Q: The target is a RelE/StbE family addiction module toxin from Bacillota: MDNQINYAPKAREDLLKIKSYIEEETGDIELAKKTVLDIVTTNDSLSAFPEMGQRLLINMGSKIEYRYLLCHNYLSFYRYLDQTIYIDRILNSRRDYLKILLDEVH

The starting design is a 74-residue minibinder: NPPKKNIDKELVHFLLGKLPPEAVDEIIELLEDGEEDEAIRATRKAAERAGKSPKQIGNIMGKITVAILLNKGQ

The predicted pose of the binder on its target:
Amino acid sequence: MDNQINYAPKAREDLLKIKSYIEEETGDIELAKKTVLDIVTTNDSLSAFPEMGQRLLINMGSKIEYRYLLCHNYLSFYRYLDQTIYIDRILNSRRDYLKILLDEVH
Amino acid sequence: NPPKKNIDKELVHFLLGKLPPEAVDEIIELLEDGEEDEAIRATRKAAERAGKSPKQIGNIMGKITVAILLNKGQ
């Protein structure tokens, strides 16, 4: 069974910001491109294995289970419901991503 | 003749890797000509011709959107 993968507008913006950040910080366009493509490739596995991501241990005020996948230094945060994977954000693992995610709920 | 847009062809081929390479080349040419709407339509048609399921088509359509965004850069 294939599940649909939907990148939220903010997640798409996150990908562009990641690419631009790596280009600007390293001067290595190929590294920036490979990093973003690796993230997308890692997330493709969710189509077949929607629950393979780690559970996010946080009370979001809903019964929806949040999960994430790690690729390089980036976490792709997603929800799975109704045979659709919603990738909401893609954030550096060193950021305060719990605060970022909680602020968006509100 | 307006200049062609600079498109990272390797990136597009990677993101649209489930489509036949010839179809991806056509999509790239449309993007180089600034025909984004036509490129999106051609992507759907190529996925349909390749026998992809509706969910597979949806995923491929997400990939062309990412490819377009990443080629705009900045």

What does the site look like?

A: The target's helices offer hydrophobic Leu15, Leu16, Val36, Leu37 and Val40, among charged Arg12, Glu13, Lys19, Glu30, Lys33 and Asp44. Its strand residues Gln4, Ile5 and Tyr7 and loop residues Asp2, Asn3 and Gln83 extend the site. All structures and binding outcomes here are computed, not measured.

Q: Call the best design so far the parent sequence. True or false: the mutant with p.Leu11Lys and p.Leu15Gly binds about as well as the parent sequence?

A: False; it is predicted to bind worse. Binder helix 1 loses two hydrophobic side chains, and glycine tends to destabilize helices. Neither design docks reliably, though, so contacts cannot explain the result.

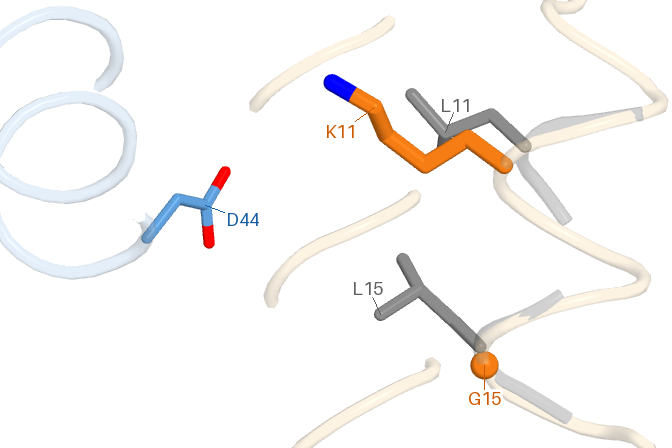
The changes p.Leu11Lys and p.Leu15Gly, with the old binder laid onto the new pose, old side chains gray, new ones orange and target Asp44 blue. In every panel, a dashed line is a polar contact in that particular model; a bond that most other predictions lack is treated as absent in the text.

Q: Which binds more tightly, the parent sequence or the mutant with p.Asn59His and p.Leu70Val?

A: The parent sequence, by prediction. In binder helix 4, an amide becomes a ring and a hydrophobic side chain shortens. Both poses are uncertain, and neither change can be singled out.

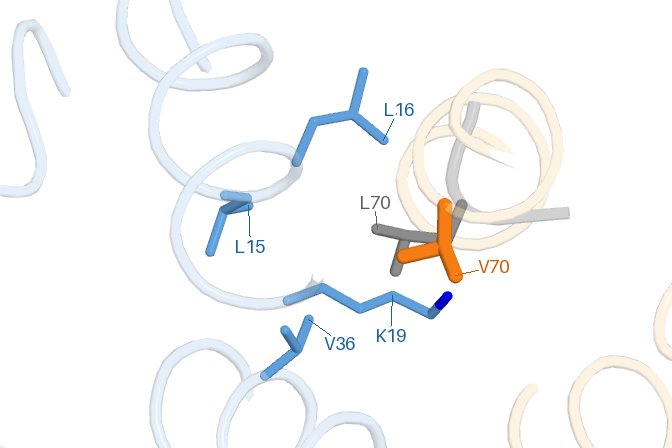
The change p.Leu70Val with target Leu15, Leu16, Lys19 and Val36.

Q: Would you expect p.Asp8Asn to help the binder engage the target?

A: No, it is expected to hinder engagement. A binder loop loses a negative charge while keeping a similarly shaped side chain. That suggests the charge matters, but there is no dependable pose to show why.

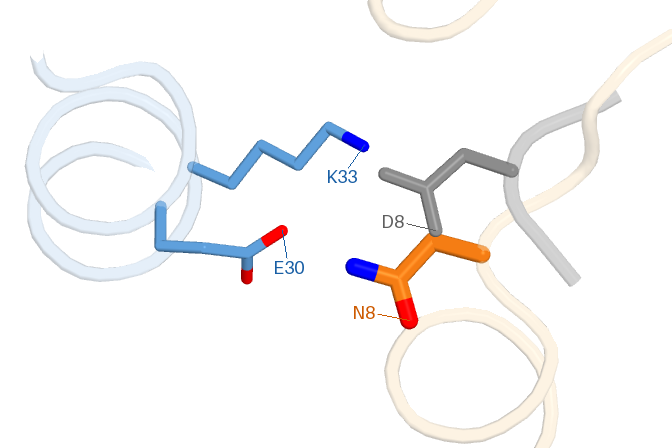
The change p.Asp8Asn with target Glu30 and Lys33.

Q: What is the expected effect of p.Leu69Ile on affinity?

A: A large predicted increase, and this mutant becomes the parent sequence. The previously uncertain binder now has a defined pose, with Ile69 in its helix 4 resting against target Arg12 and Leu16. Isoleucine branches closer to the backbone than leucine, which may fit this spot better.

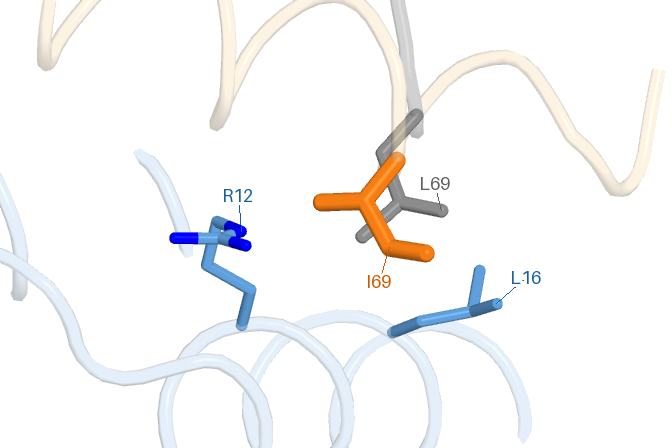
The change p.Leu69Ile with target Arg12 and Leu16.

Q: Up, down or flat: binding after p.Lys55Arg and p.Ile69Thr?

A: Sharply up in the prediction, and both carry forward. Binder Thr69 keeps isoleucine's branching and its contacts with target Arg12 and Leu16, while adding a hydrogen bond to Arg12 and contact with Glu13. Its hydroxyl plausibly suits this partly charged patch. Earlier in helix 4, binder Arg55 lies against target Asp2, whereas the lysine hydrogen-bonds to target Gln83. Either change could drive the gain.

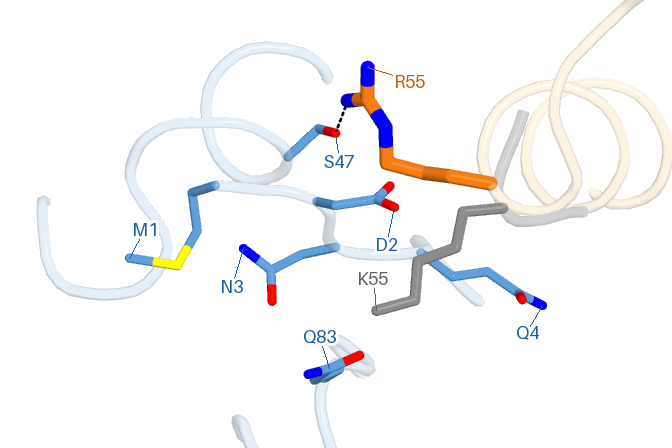
The change p.Lys55Arg with target Asp2, Asn3, Gln4 and Gln83.

Q: True or false: p.Asp8Ala with p.Gln74Val leaves binding about the same?

A: False; modelled binding is far worse. Binder Asp8 forms a salt bridge with target Lys33, which alanine cannot make. At the binder's tail, Gln74 only grazes target Lys19, and valine finds no lasting partner. The lost bridge seems the likelier cause, in keeping with p.Asp8Asn.

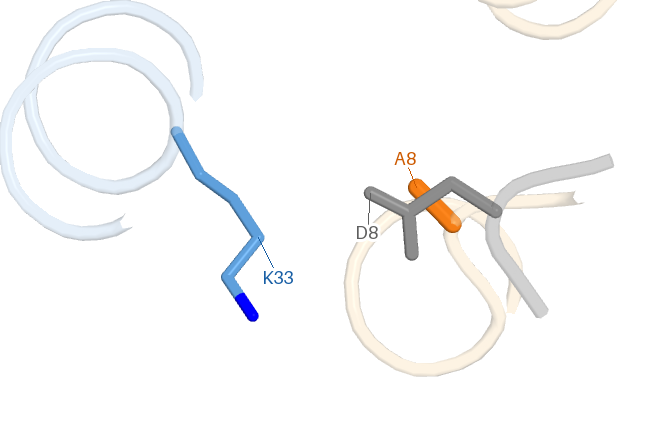
The change p.Asp8Ala with target Lys33.

Q: Compare the mutant carrying p.Leu11Phe and p.Phe14Tyr with the parent sequence: which binds more tightly?

A: The parent sequence, by a wide predicted margin. Binder Phe11 keeps leucine's contact with target Lys33 and adds Val36. But binder Phe14 sits against target Leu37, whereas the more polar tyrosine only brushes Leu37 and Glu30. Binder Leu15 also leaves target Leu37, and binder Asn59 loses its hydrogen bond to the target's Ile5 backbone. Although binder Arg55 gains contacts, the added bulk seems to unsettle the interface.

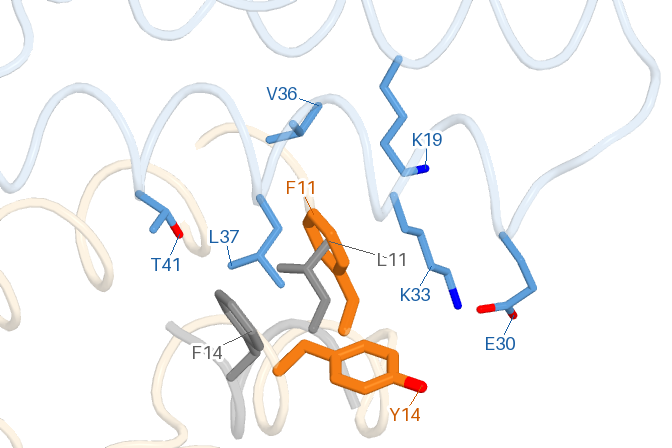
The changes p.Leu11Phe and p.Phe14Tyr with target Glu30, Lys33, Val36 and Leu37.

Q: Would you expect p.Leu11Phe alone to help?

A: No, it is predicted to hinder binding severely. The ring meets target Val36 in place of Lys33, and binder Leu15 again loses target Leu37. This change is damaging by itself, perhaps because it props helix 1 away from the target.

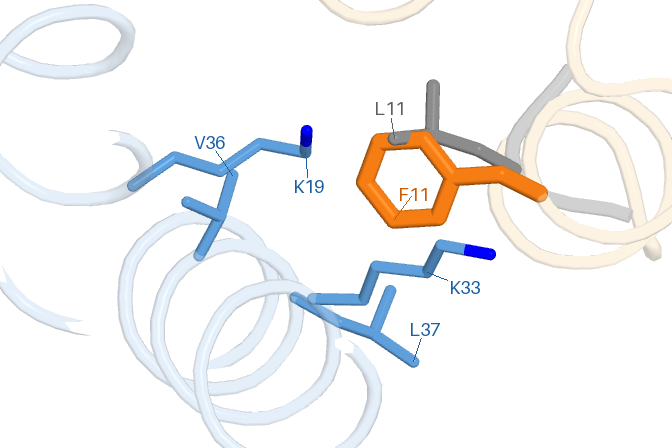
The change p.Leu11Phe with target Lys19, Lys33, Val36 and Leu37.

Q: What is the expected affinity shift for p.Leu70Val alone?

A: A decrease is expected. Binder Leu70 spans target Leu15 and Leu16, but valine reaches only the first. Binder Val66 picks up target Leu15, apparently without making up for the shorter reach.

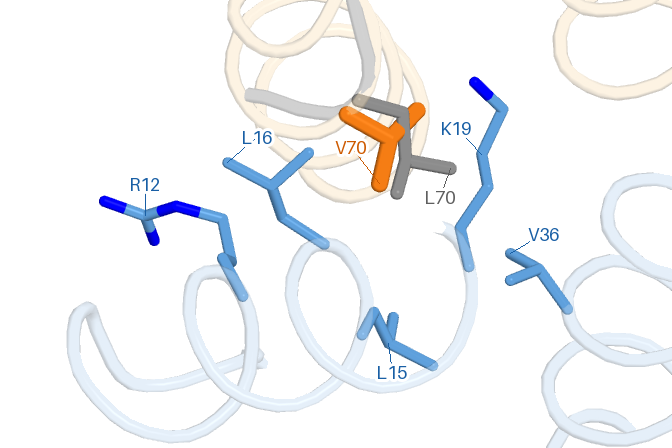
The change p.Leu70Val with target Arg12, Leu15, Leu16, Lys19 and Val36.

Q: Up, down or flat after p.Arg55Lys and p.Val66Gln?

A: Predicted binding is down. Binder position 55 trades contact with target Asp2 for a hydrogen bond to Gln83. Binder Val66 nestles against target Tyr7 and Arg12, while glutamine hydrogen-bonds to Arg12 and touches target Leu15. Further hydrogen bonds appear to target Gln4 and Arg12, yet they may not repay the lost packing. The two changes' effects cannot be separated.

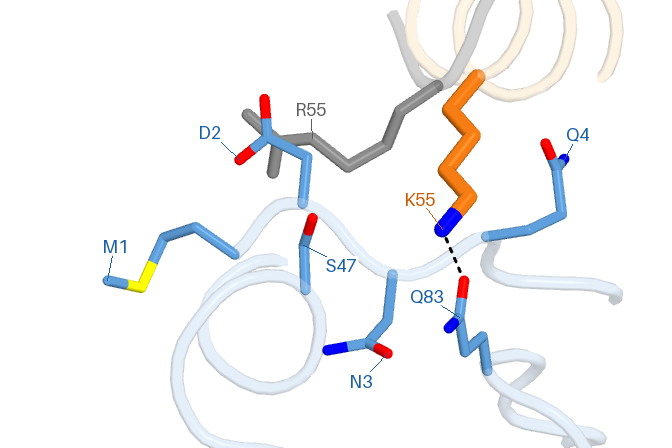
The change p.Arg55Lys with target Asp2, Gln4 and Gln83.

Q: True or false: the mutant with p.Asn59Tyr and p.Leu70Trp roughly matches the parent sequence?

A: False; computed binding is far worse. In the parent sequence, Asn59 touches target Gln4 and hydrogen-bonds to the Ile5 backbone, while binder Leu70 covers target Leu15 and Leu16. Two large rings may not fit, but the mutant cannot be placed reliably enough to tell.

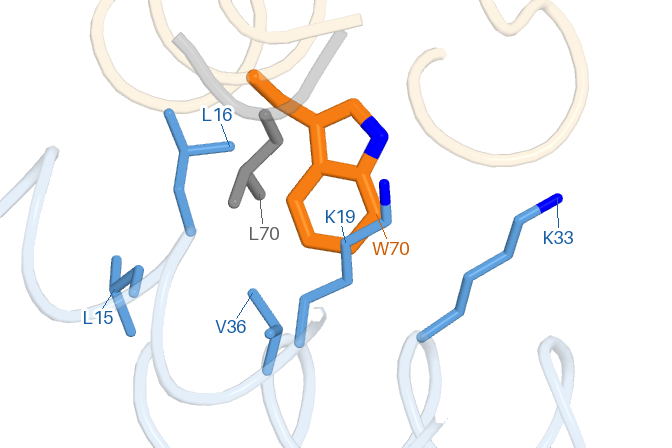
The change p.Leu70Trp with target Leu15, Leu16, Lys19, Lys33 and Val36.

Q: Which binds more tightly, the parent sequence or the mutant with p.Asn59Thr and p.Thr65Lys?

A: The mutant is predicted to, and it becomes the parent sequence. Binder Thr59 gives up target Gln4 but keeps the hydrogen bond to the Ile5 backbone. Binder Lys65 leans on target Arg12, as the threonine does. Elsewhere, binder Ser53 gains a hydrogen bond to target Asp2, and binder Arg55 reaches target Gln4. Together the changes may seat this end of helix 4 better.

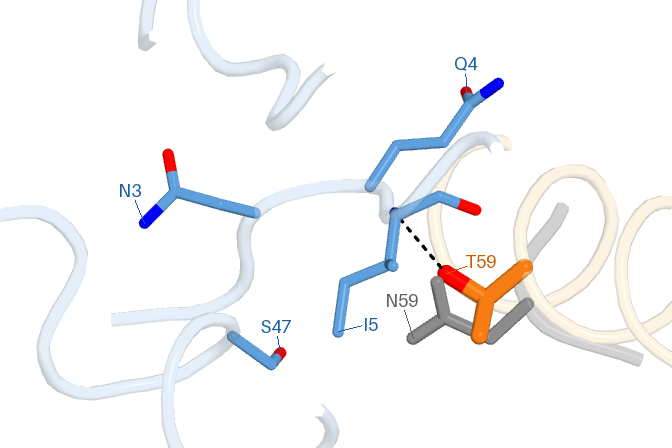
The change p.Asn59Thr with target Asn3, Gln4, Ile5 and Ser47.

Q: Would you expect p.Leu11Thr with p.Leu70Trp to help engagement?

A: No, the pair is expected to hinder it. The smaller binder Thr11 only skims target Lys33 and Leu37, where leucine packs against Lys33. Binder Trp70 leaves target Leu15 and Leu16 for Lys19, Lys33 and Val36. Either loss of leucine packing could be responsible.

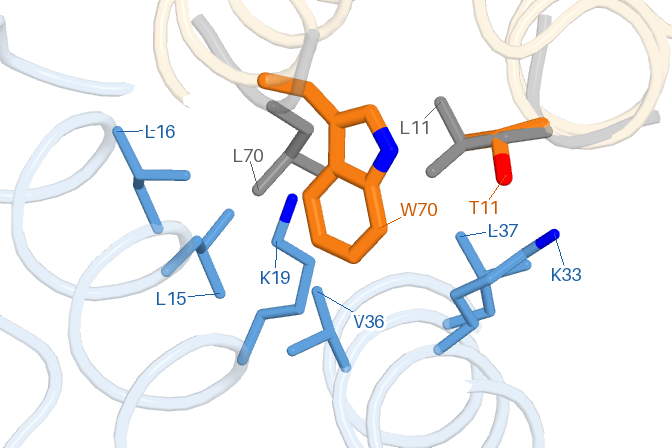
The changes p.Leu70Trp and p.Leu11Thr with target Leu15, Leu16, Lys19, Lys33, Val36 and Leu37.

Q: What should happen to affinity with p.Leu11Trp and p.Arg55Asp?

A: A large decrease is predicted. Binder Trp11 spreads beyond target Lys33 to Lys19, Val36 and Leu37, but binder Leu15 loses that Leu37 contact, as with phenylalanine. Binder Arg55 hydrogen-bonds to the target's Asp2 backbone and Gln83, and lies along Asn3 and Gln4. Aspartate merely touches target Asp2, bringing like charges together. Both bulk and repulsion may contribute.

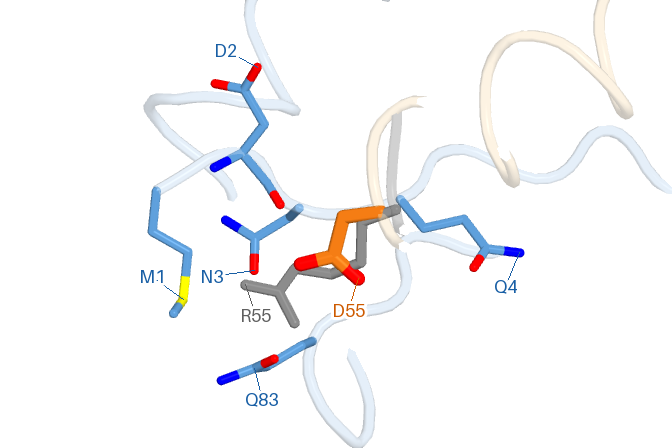
The change p.Arg55Asp with target Asp2, Asn3, Gln4 and Gln83.

Q: Up, down or flat after p.Gly73Leu?

A: Flat, by prediction, so the parent sequence stays. Gly73, in the binder's tail, hardly reaches target Leu16, and leucine makes no stable contact. Binder Gln74 settles against target Leu16 instead, with no evident benefit.

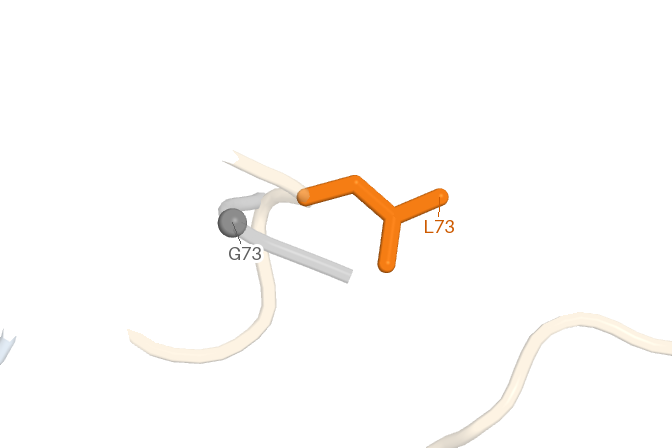
The change p.Gly73Leu, with no target residue close enough to draw.

Q: True or false: the mutant with p.Ser53Glu and p.Arg55Ser binds about as well as the parent sequence?

A: True, they are predicted to bind about equally, and neither change is kept. Binder loop position 53 loses its hydrogen bond to target Asp2. Binder Ser55 loses target Asn3 and Gln83 but retains the Asp2 backbone hydrogen bond and the Gln4 contact. Arginine's longer reach seems dispensable in this setting.

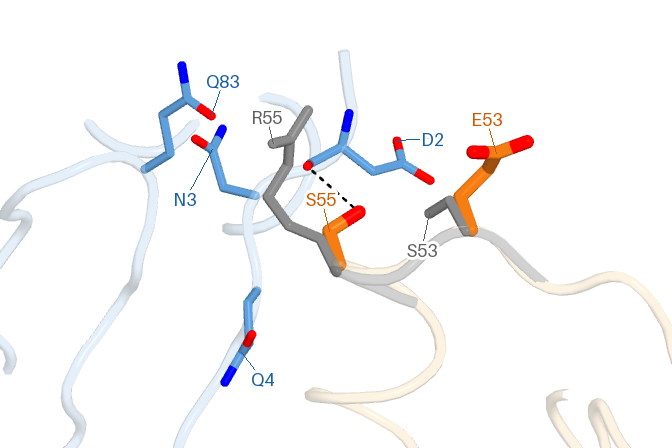
The changes p.Arg55Ser and p.Ser53Glu with target Asp2, Asn3, Gln4 and Gln83.

Q: Which design is best overall?

A: The one carrying p.Lys55Arg, p.Asn59Thr, p.Thr65Lys and p.Leu69Thr relative to the start. It has a confidently modelled interface and far better predicted binding than the starting design: NPPKKNIDKELVHFLLGKLPPEAVDEIIELLEDGEEDEAIRATRKAAERAGKSPRQIGTIMGKIKVAITLNKGQ

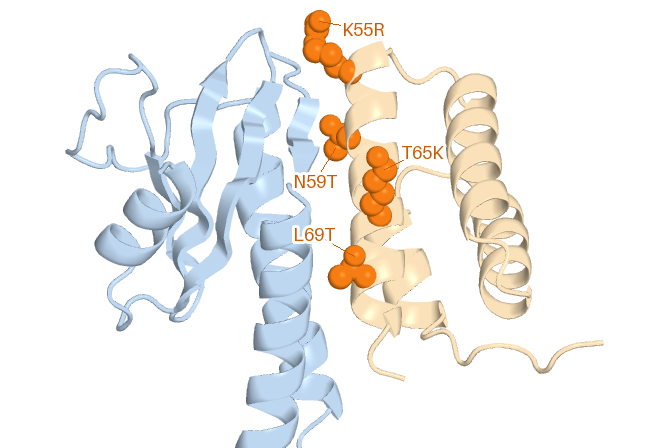
The whole final complex, with the target pale blue, the binder pale orange and side chains that differ from the start as orange spheres.

Q: What does this target want from a binder?

A: Around binder helix 1, the predictions favor acidic Asp8 pairing with target Lys33, which binder Glu10 also bridges. They favor leucine at binder position 11, with binder Phe14 and Leu15 covering target Leu37.

Along binder helix 4, they favor compact Val66 against target Tyr7 and Arg12, and binder Leu70 across target Leu15 and Leu16. Binder position 69 suits a side chain branched near the backbone, with threonine also hydrogen-bonding to target Arg12. Polar binder residues at 55 and 59 hydrogen-bond to the target backbone at Asp2 and Ile5. Binder Arg55, Thr59, Lys65 and Thr69 all arrive in pairs, so their individual shares are unknown.

Binder positions 53 and 73 look tolerant. The predictions disfavor neutralizing binder Asp8, putting an aromatic ring at 11 or shortening Leu70. On paired evidence only, they also disfavor aspartate at 55, glutamine at 66 and rings at 59 or 70.